Student: The target is a NUDIX domain-containing protein from Planctomycetota.

Target sequence: MTFPDERLELPAAYRFCPQCGHPNPQPGQSPLKCQACGFAVFFGPVAAVGGLIENHRGEILVVRRARDPGKGKWGLPGGFVDPYESAEQALAREVREETGLEITDVRFLVTFPNRYVYAGVAAPVLDLFFQCRPMGDADIRLETRELERYAWCVPDAKLLANMAFDSNRRAIELWKHGPLSRDPESCRE

Starting nanobody, numbered sequentially along the chain: DVQLVESGGGLVQAGGSLRLSCAASGFTFSDYVMYWGRQAPGKGREWVSGISANGDIAAYASSVKGRFTISRDNAKNTLYLQMNNLKPEDTALYYCARLDEHPELGFLIDYWGQGTQVTVSS

Tutor: All structures and outcomes here are computed, so each verdict comes from a prediction and not from an experiment.

Student: What do G50D in the binder's CDR2 and I109Q in its CDR3 do?

Tutor: Together they are predicted to be harmful, so the starting design remains the parent, the best design so far. G50 only grazes target C20, and I109 grazes target T2 and F3. The variant has no reliable pose, so neither substitution can be singled out.

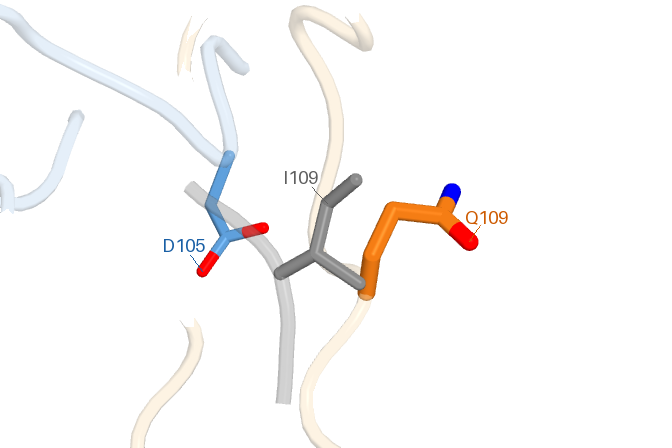
I109Q near target D105, with the old binder laid onto the new pose, the old side chain gray, the new one orange and the target residue blue. Each close-up shows one of several predicted models, with close polar atoms joined by dashes; some don't hold up in repeat predictions, and the text doesn't count them.

Student: What about E101I in CDR3?

Tutor: It is disfavored by the calculation and dropped. E101 has no stable contact with the target in this parent, and the variant cannot be placed with confidence, so the contacts leave the result unexplained.

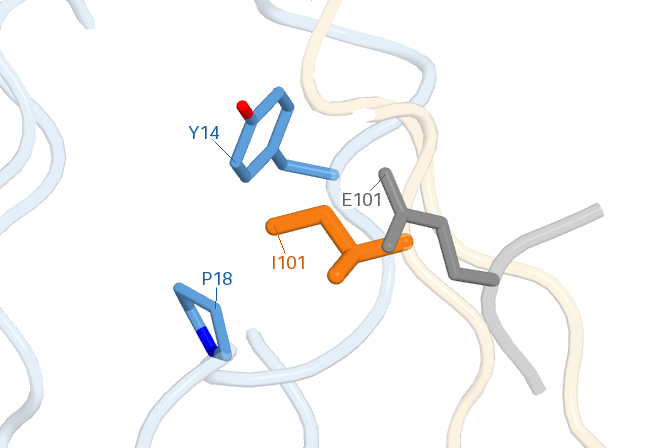
E101I with target Y14 and P18.

Student: And A59Q in CDR2 with F107V in CDR3?

Tutor: This pair is strongly favored and becomes the parent. Q59 keeps alanine's contacts with target C20 and A36 and also reaches H22. Where F107 lay against target Y14, V107 sits among L10, Y118 and V121, a hydrophobic group that plausibly suits a compact side chain. The pose shifts, bringing binder W47 against target F16. Binder I51 gains a backbone-to-backbone hydrogen bond with target C20, and binder E101 a hydrogen bond to Y14. The gain belongs to the pair.

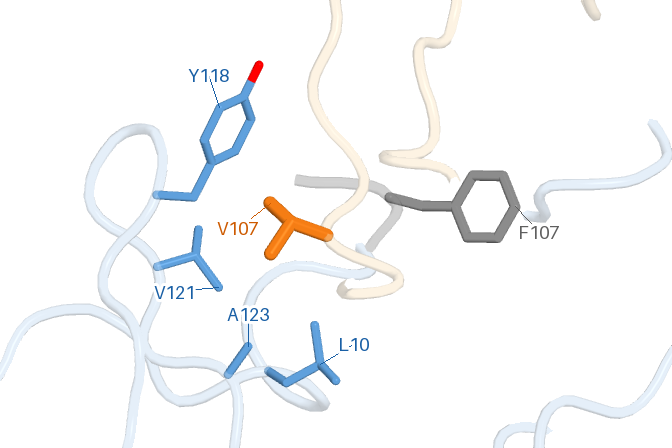
F107V with target L10, Y118, V121 and A123, the old binder laid onto the new pose.

Student: How does Q59Y fare?

Tutor: It is expected to hurt badly, so Q59 stays. Glutamine rests against target C20, H22 and A36, whereas tyrosine leaves no dependable pose. A rigid ring may be too bulky there.

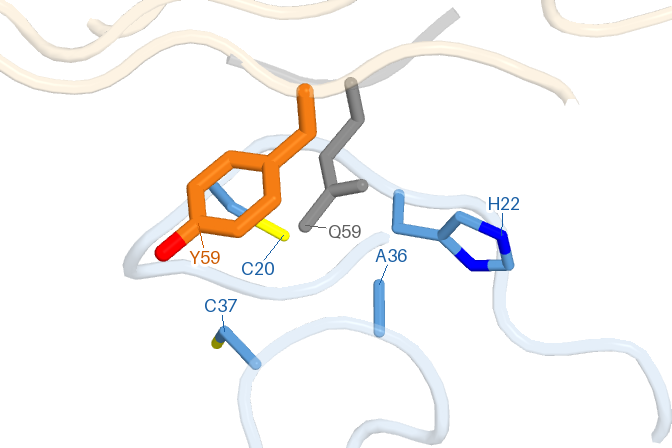
Q59Y with target C20, H22, A36 and C37.

Student: What happens with Y35I in CDR1?

Tutor: It is computed to be favorable and is carried forward. Isoleucine keeps tyrosine's contact with target F16 and adds G21. Binder D110 and W112 also meet F16, although binder W47 stops packing against G21 and binder L108 leaves target P18. The smaller side chain may let its neighbors close around F16.

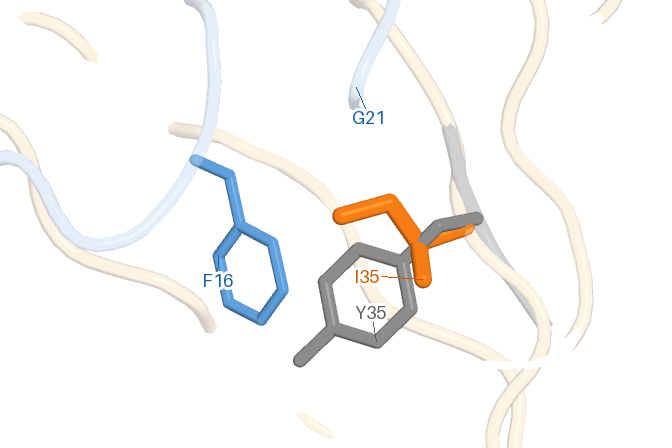
Y35I with target F16 and G21.

Student: The next round pairs E101I with I109L, both in CDR3. What is the result?

Tutor: The pair is predicted to be helpful, and both join the parent. Position 101 trades its hydrogen bond to target Y14 for light contact with Y14 and P18, while 109 stays against target A119. Binder L108 regains P18, binder W112 leaves target F16, and binder E104 is no longer near the like charge of target D82. E101I alone is disfavored in the starting design, so its effect may depend on the pose or on the accompanying substitution.

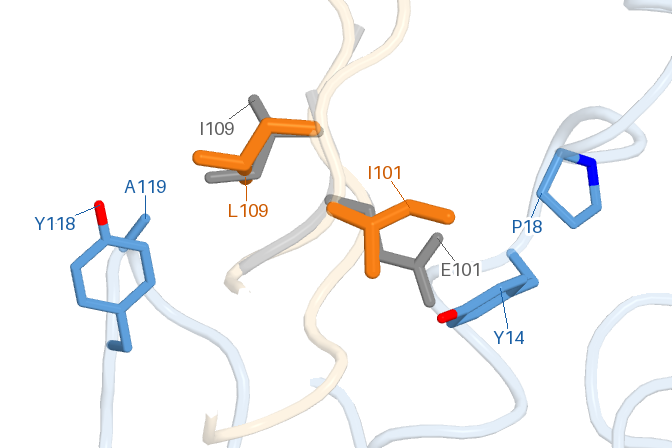
I109L and E101I with target Y14, P18, Y118 and A119.

Student: What about V107I with D110I, in the same loop?

Tutor: They are predicted to be harmless but bring no gain, so the parent stands. I107 keeps target L10, Y118 and V121 and adds A123. I110 still meets target F16 but cannot make aspartate's salt bridge with R15. Either both effects are minor or they cancel.

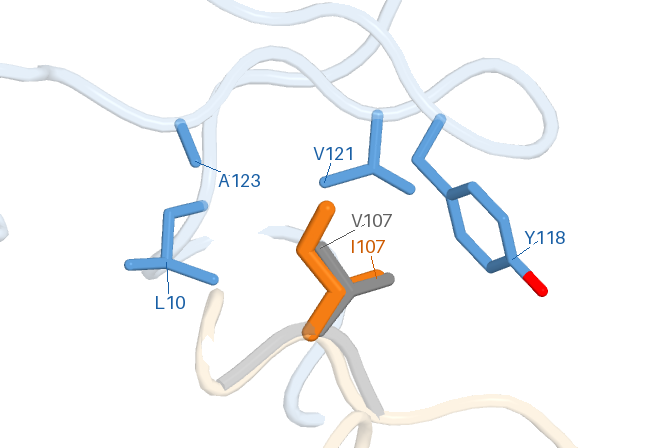
V107I with target L10, Y118, V121 and A123.

Student: And V33L in CDR1 with V107F?

Tutor: The calculation strongly disfavors them, and neither is kept. L33 adds target P18 to valine's Q19 and C20. F107 gives up target Y118 for A13 and Y14, with a backbone hydrogen bond to Y14. Despite further new contacts along CDR3, binder I51 and I57 lose their hold on target C20, and binder I35 loses G21. The extra bulk may pry CDR2 away from that target loop.

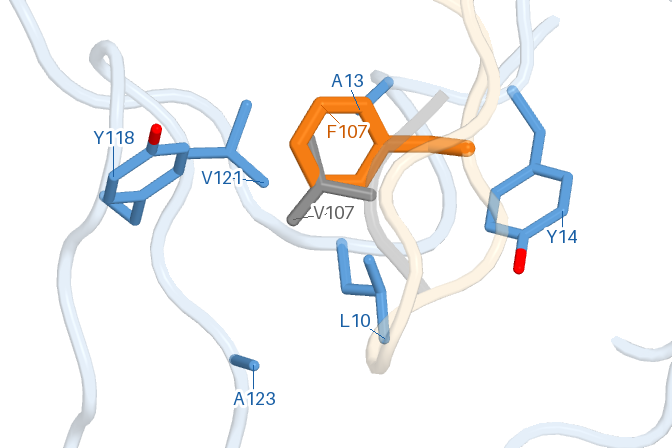
V107F with target L10, A13, Y14, Y118, V121 and A123.

Student: What do G50L and I57T do in CDR2?

Tutor: They are computed to be very unfavorable and are discarded. In the parent, G50 just brushes target C20, and I57 lies against Q19, C20 and C37. The variant finds no convincing pose. Leucine may crowd a spot that only fits glycine, which would agree with the G50D round, but threonine also offers less hydrophobic surface than isoleucine.

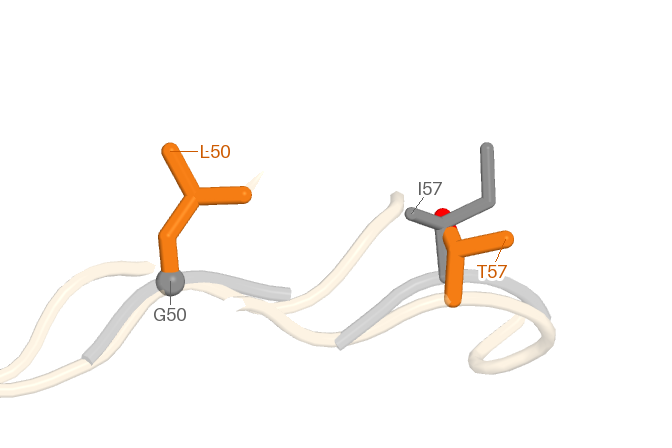
I57T and G50L, with the old binder laid onto the new pose.

Student: How about I35R in CDR1 with S52K in CDR2?

Tutor: These are expected to hurt, so the parent is unchanged. R35 still meets target F16 and G21, and K52 presses on Q19 and C20, which serine only skims. However, binder I57 loses those same two residues, and binder D110 loses F16. Lysine may displace I57, and a charge beside the F16 ring may be costly to bury.

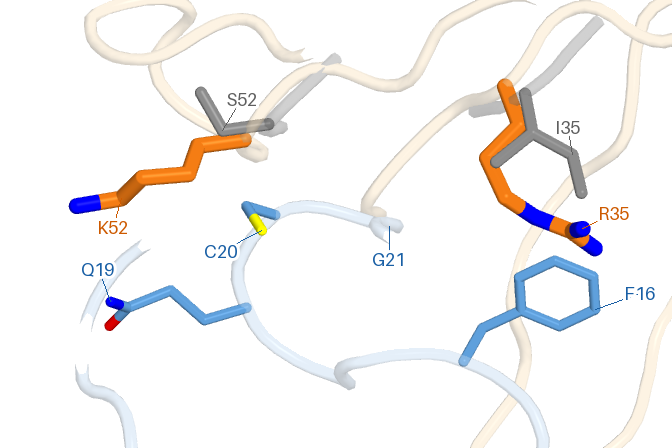
I35R and S52K with target F16, Q19, C20 and G21.

Student: What does D110A do alone?

Tutor: It is computed to be neutral and is not adopted. Alanine loses both the salt bridge with target R15 and the contact with F16. That bridge therefore seems to add little, as is common when water competes for the charges.

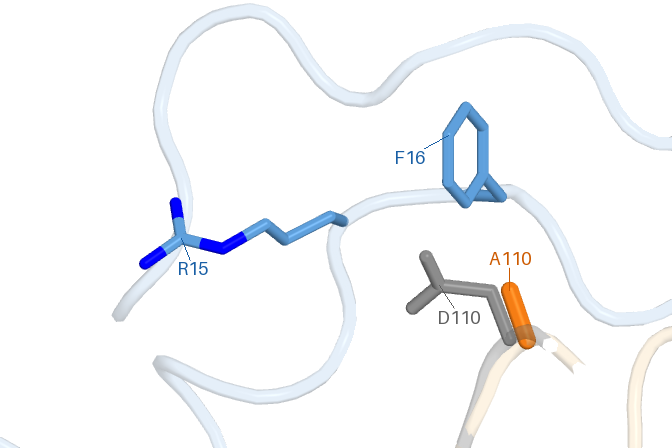
D110A with target R15 and F16.

Student: And Q59S with D110E?

Tutor: The calculation neither favors nor disfavors them, so the parent stays. Serine loses target C20 and A36 and hardly reaches H22, while E110 keeps the R15 bridge and the F16 contact and packs against R15 too. Several neighboring contacts rearrange. Unless E110 compensates, glutamine's reach at 59 seems dispensable.

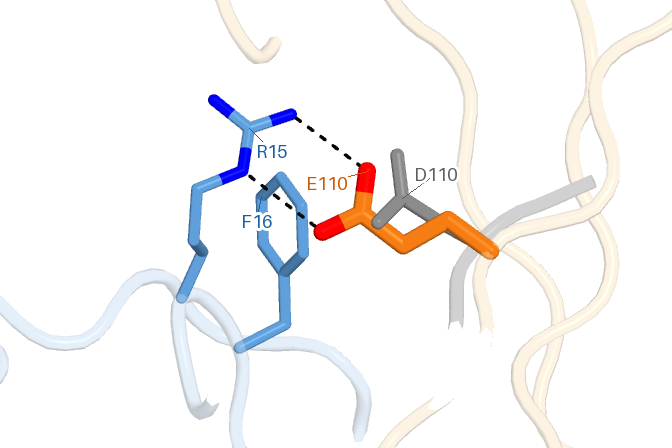
D110E with target R15 and F16.

Student: What about E104W in CDR3?

Tutor: It is predicted to be harmful, and E104 is retained. Glutamate rests on target F80, while tryptophan covers F80, Y116, Y118 and A123. The contacts do not explain the loss, but they show that touching more of the target need not improve a design.

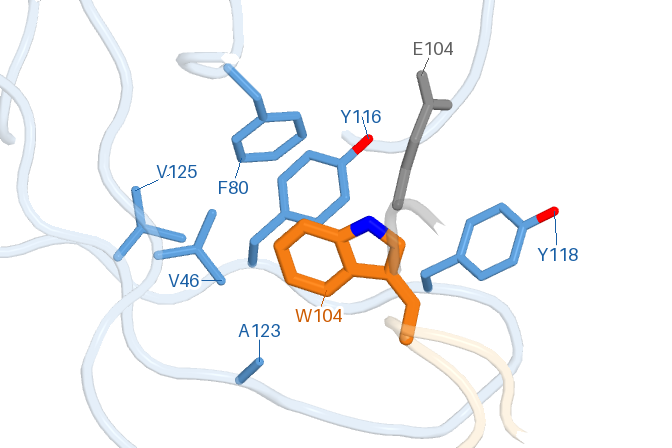
E104W with target F80, Y116, Y118, A123 and nearby valines, the old binder laid onto the new pose.

Student: How does L109I with D110A compare?

Tutor: It is predicted to be harmless, without replacing the parent. I109 keeps target A119 and adds Y118, while A110 loses the R15 bridge and most of its contact with F16. Since D110A alone is neutral, leucine and isoleucine look interchangeable at 109. That hints that E101I matters more in their earlier joint round.

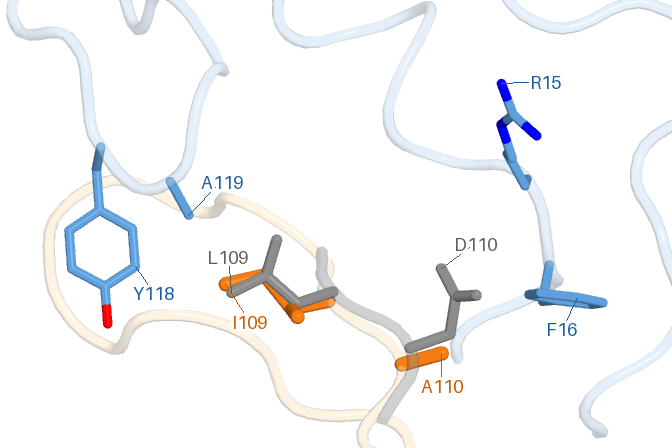
L109I and D110A with target R15, F16, Y118 and A119.

Student: And D56G in CDR2?

Tutor: It is expected to make no real difference and is left out. Neither residue has a lasting contact with the target, which fits that result.

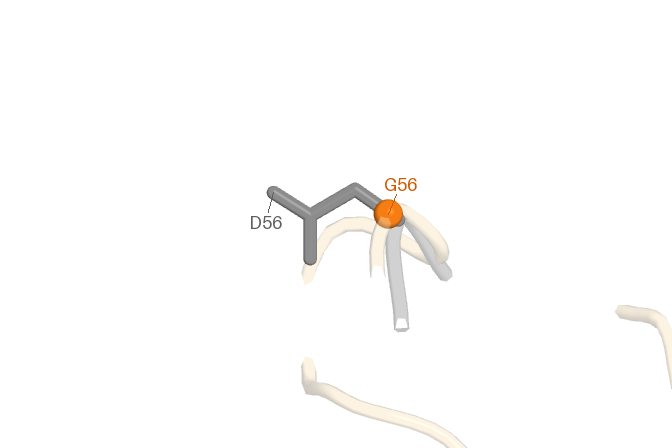
D56G in the binder.

Student: What happens with V33P in CDR1 and L105F in CDR3?

Tutor: They are predicted to be very harmful, and both are dropped. V33 sits against target Q19 and C20, whereas proline only brushes P18 and Q19. L105 spans target F80, Y116, Y118 and A123, all on strands, and phenylalanine keeps only Y118. Binder L109 also loses target A119, and binder D110 loses F16. Proline may distort its loop, and a flat ring may fit the strands less well than leucine; either could be responsible.

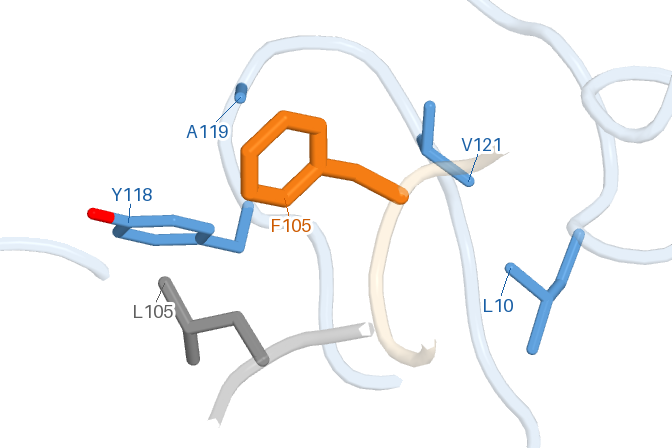
L105F with target L10, Y118, A119 and V121, the old binder laid onto the new pose.

Student: What about I35F in CDR1 with L108F in CDR3?

Tutor: This pair is strongly disfavored, so the parent holds. F35 keeps target F16 but loses G21, and F108 has no stable contact where leucine meets target Y14 and P18. The pose shifts: CDR3 gains backbone hydrogen bonds to target A13 and Y14, but binder V33 and I51 lose C20, and binder W47 loses F16. One or both rings may be too large for the parent's fit.

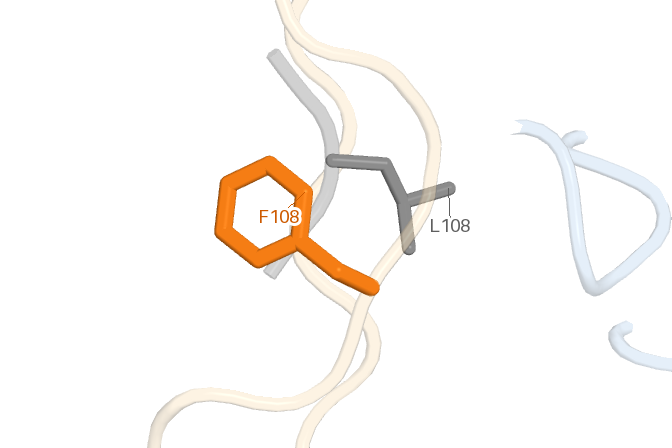
L108F, with the old binder laid onto the new pose.

Student: Which design is best overall?

Tutor: The one carrying Y35I, A59Q, E101I, F107V and I109L. The calculation favors it far above the start, and its predicted interface is confident.

Its sequence is: DVQLVESGGGLVQAGGSLRLSCAASGFTFSDYVMIWGRQAPGKGREWVSGISANGDIAQYASSVKGRFTISRDNAKNTLYLQMNNLKPEDTALYYCARLDIHPELGVLLDYWGQGTQVTVSS

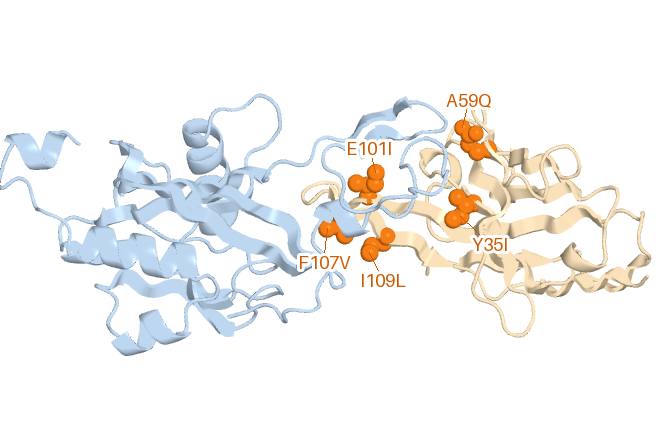
The whole final complex, with the target pale blue, the binder pale orange and side chains that differ from the start as orange spheres.

Student: So what does this target want from a binder?

Tutor: The predictions favor a close fit on two patches. On the target loop from Y14 to P23, binder I35, W47 and L99 surround F16, V33 and I57 cover Q19 and C20, and L108 meets Y14 and P18. These side chains are aliphatic apart from framework W47, which also hydrogen bonds to the target's G21 backbone. The backbone bond from binder I51 to target C20 looks worth preserving, since it vanishes in two strongly disfavored rounds. On the second patch, around target Y118, the predictions favor leucine at binder 105 and valine or isoleucine at 107.

They tolerate change at binder 56 and 110, including loss of the salt bridge, and either leucine or isoleucine at 109. They disfavor tyrosine at 59 and tryptophan at 104. Paired substitutions also argue, less directly, against rings at 105, 107 and 108, proline at 33, positive charges at 35 and 52, and replacing G50. With isoleucine also preferred to tyrosine at 35, the predictions broadly favor compact hydrophobic side chains over added bulk.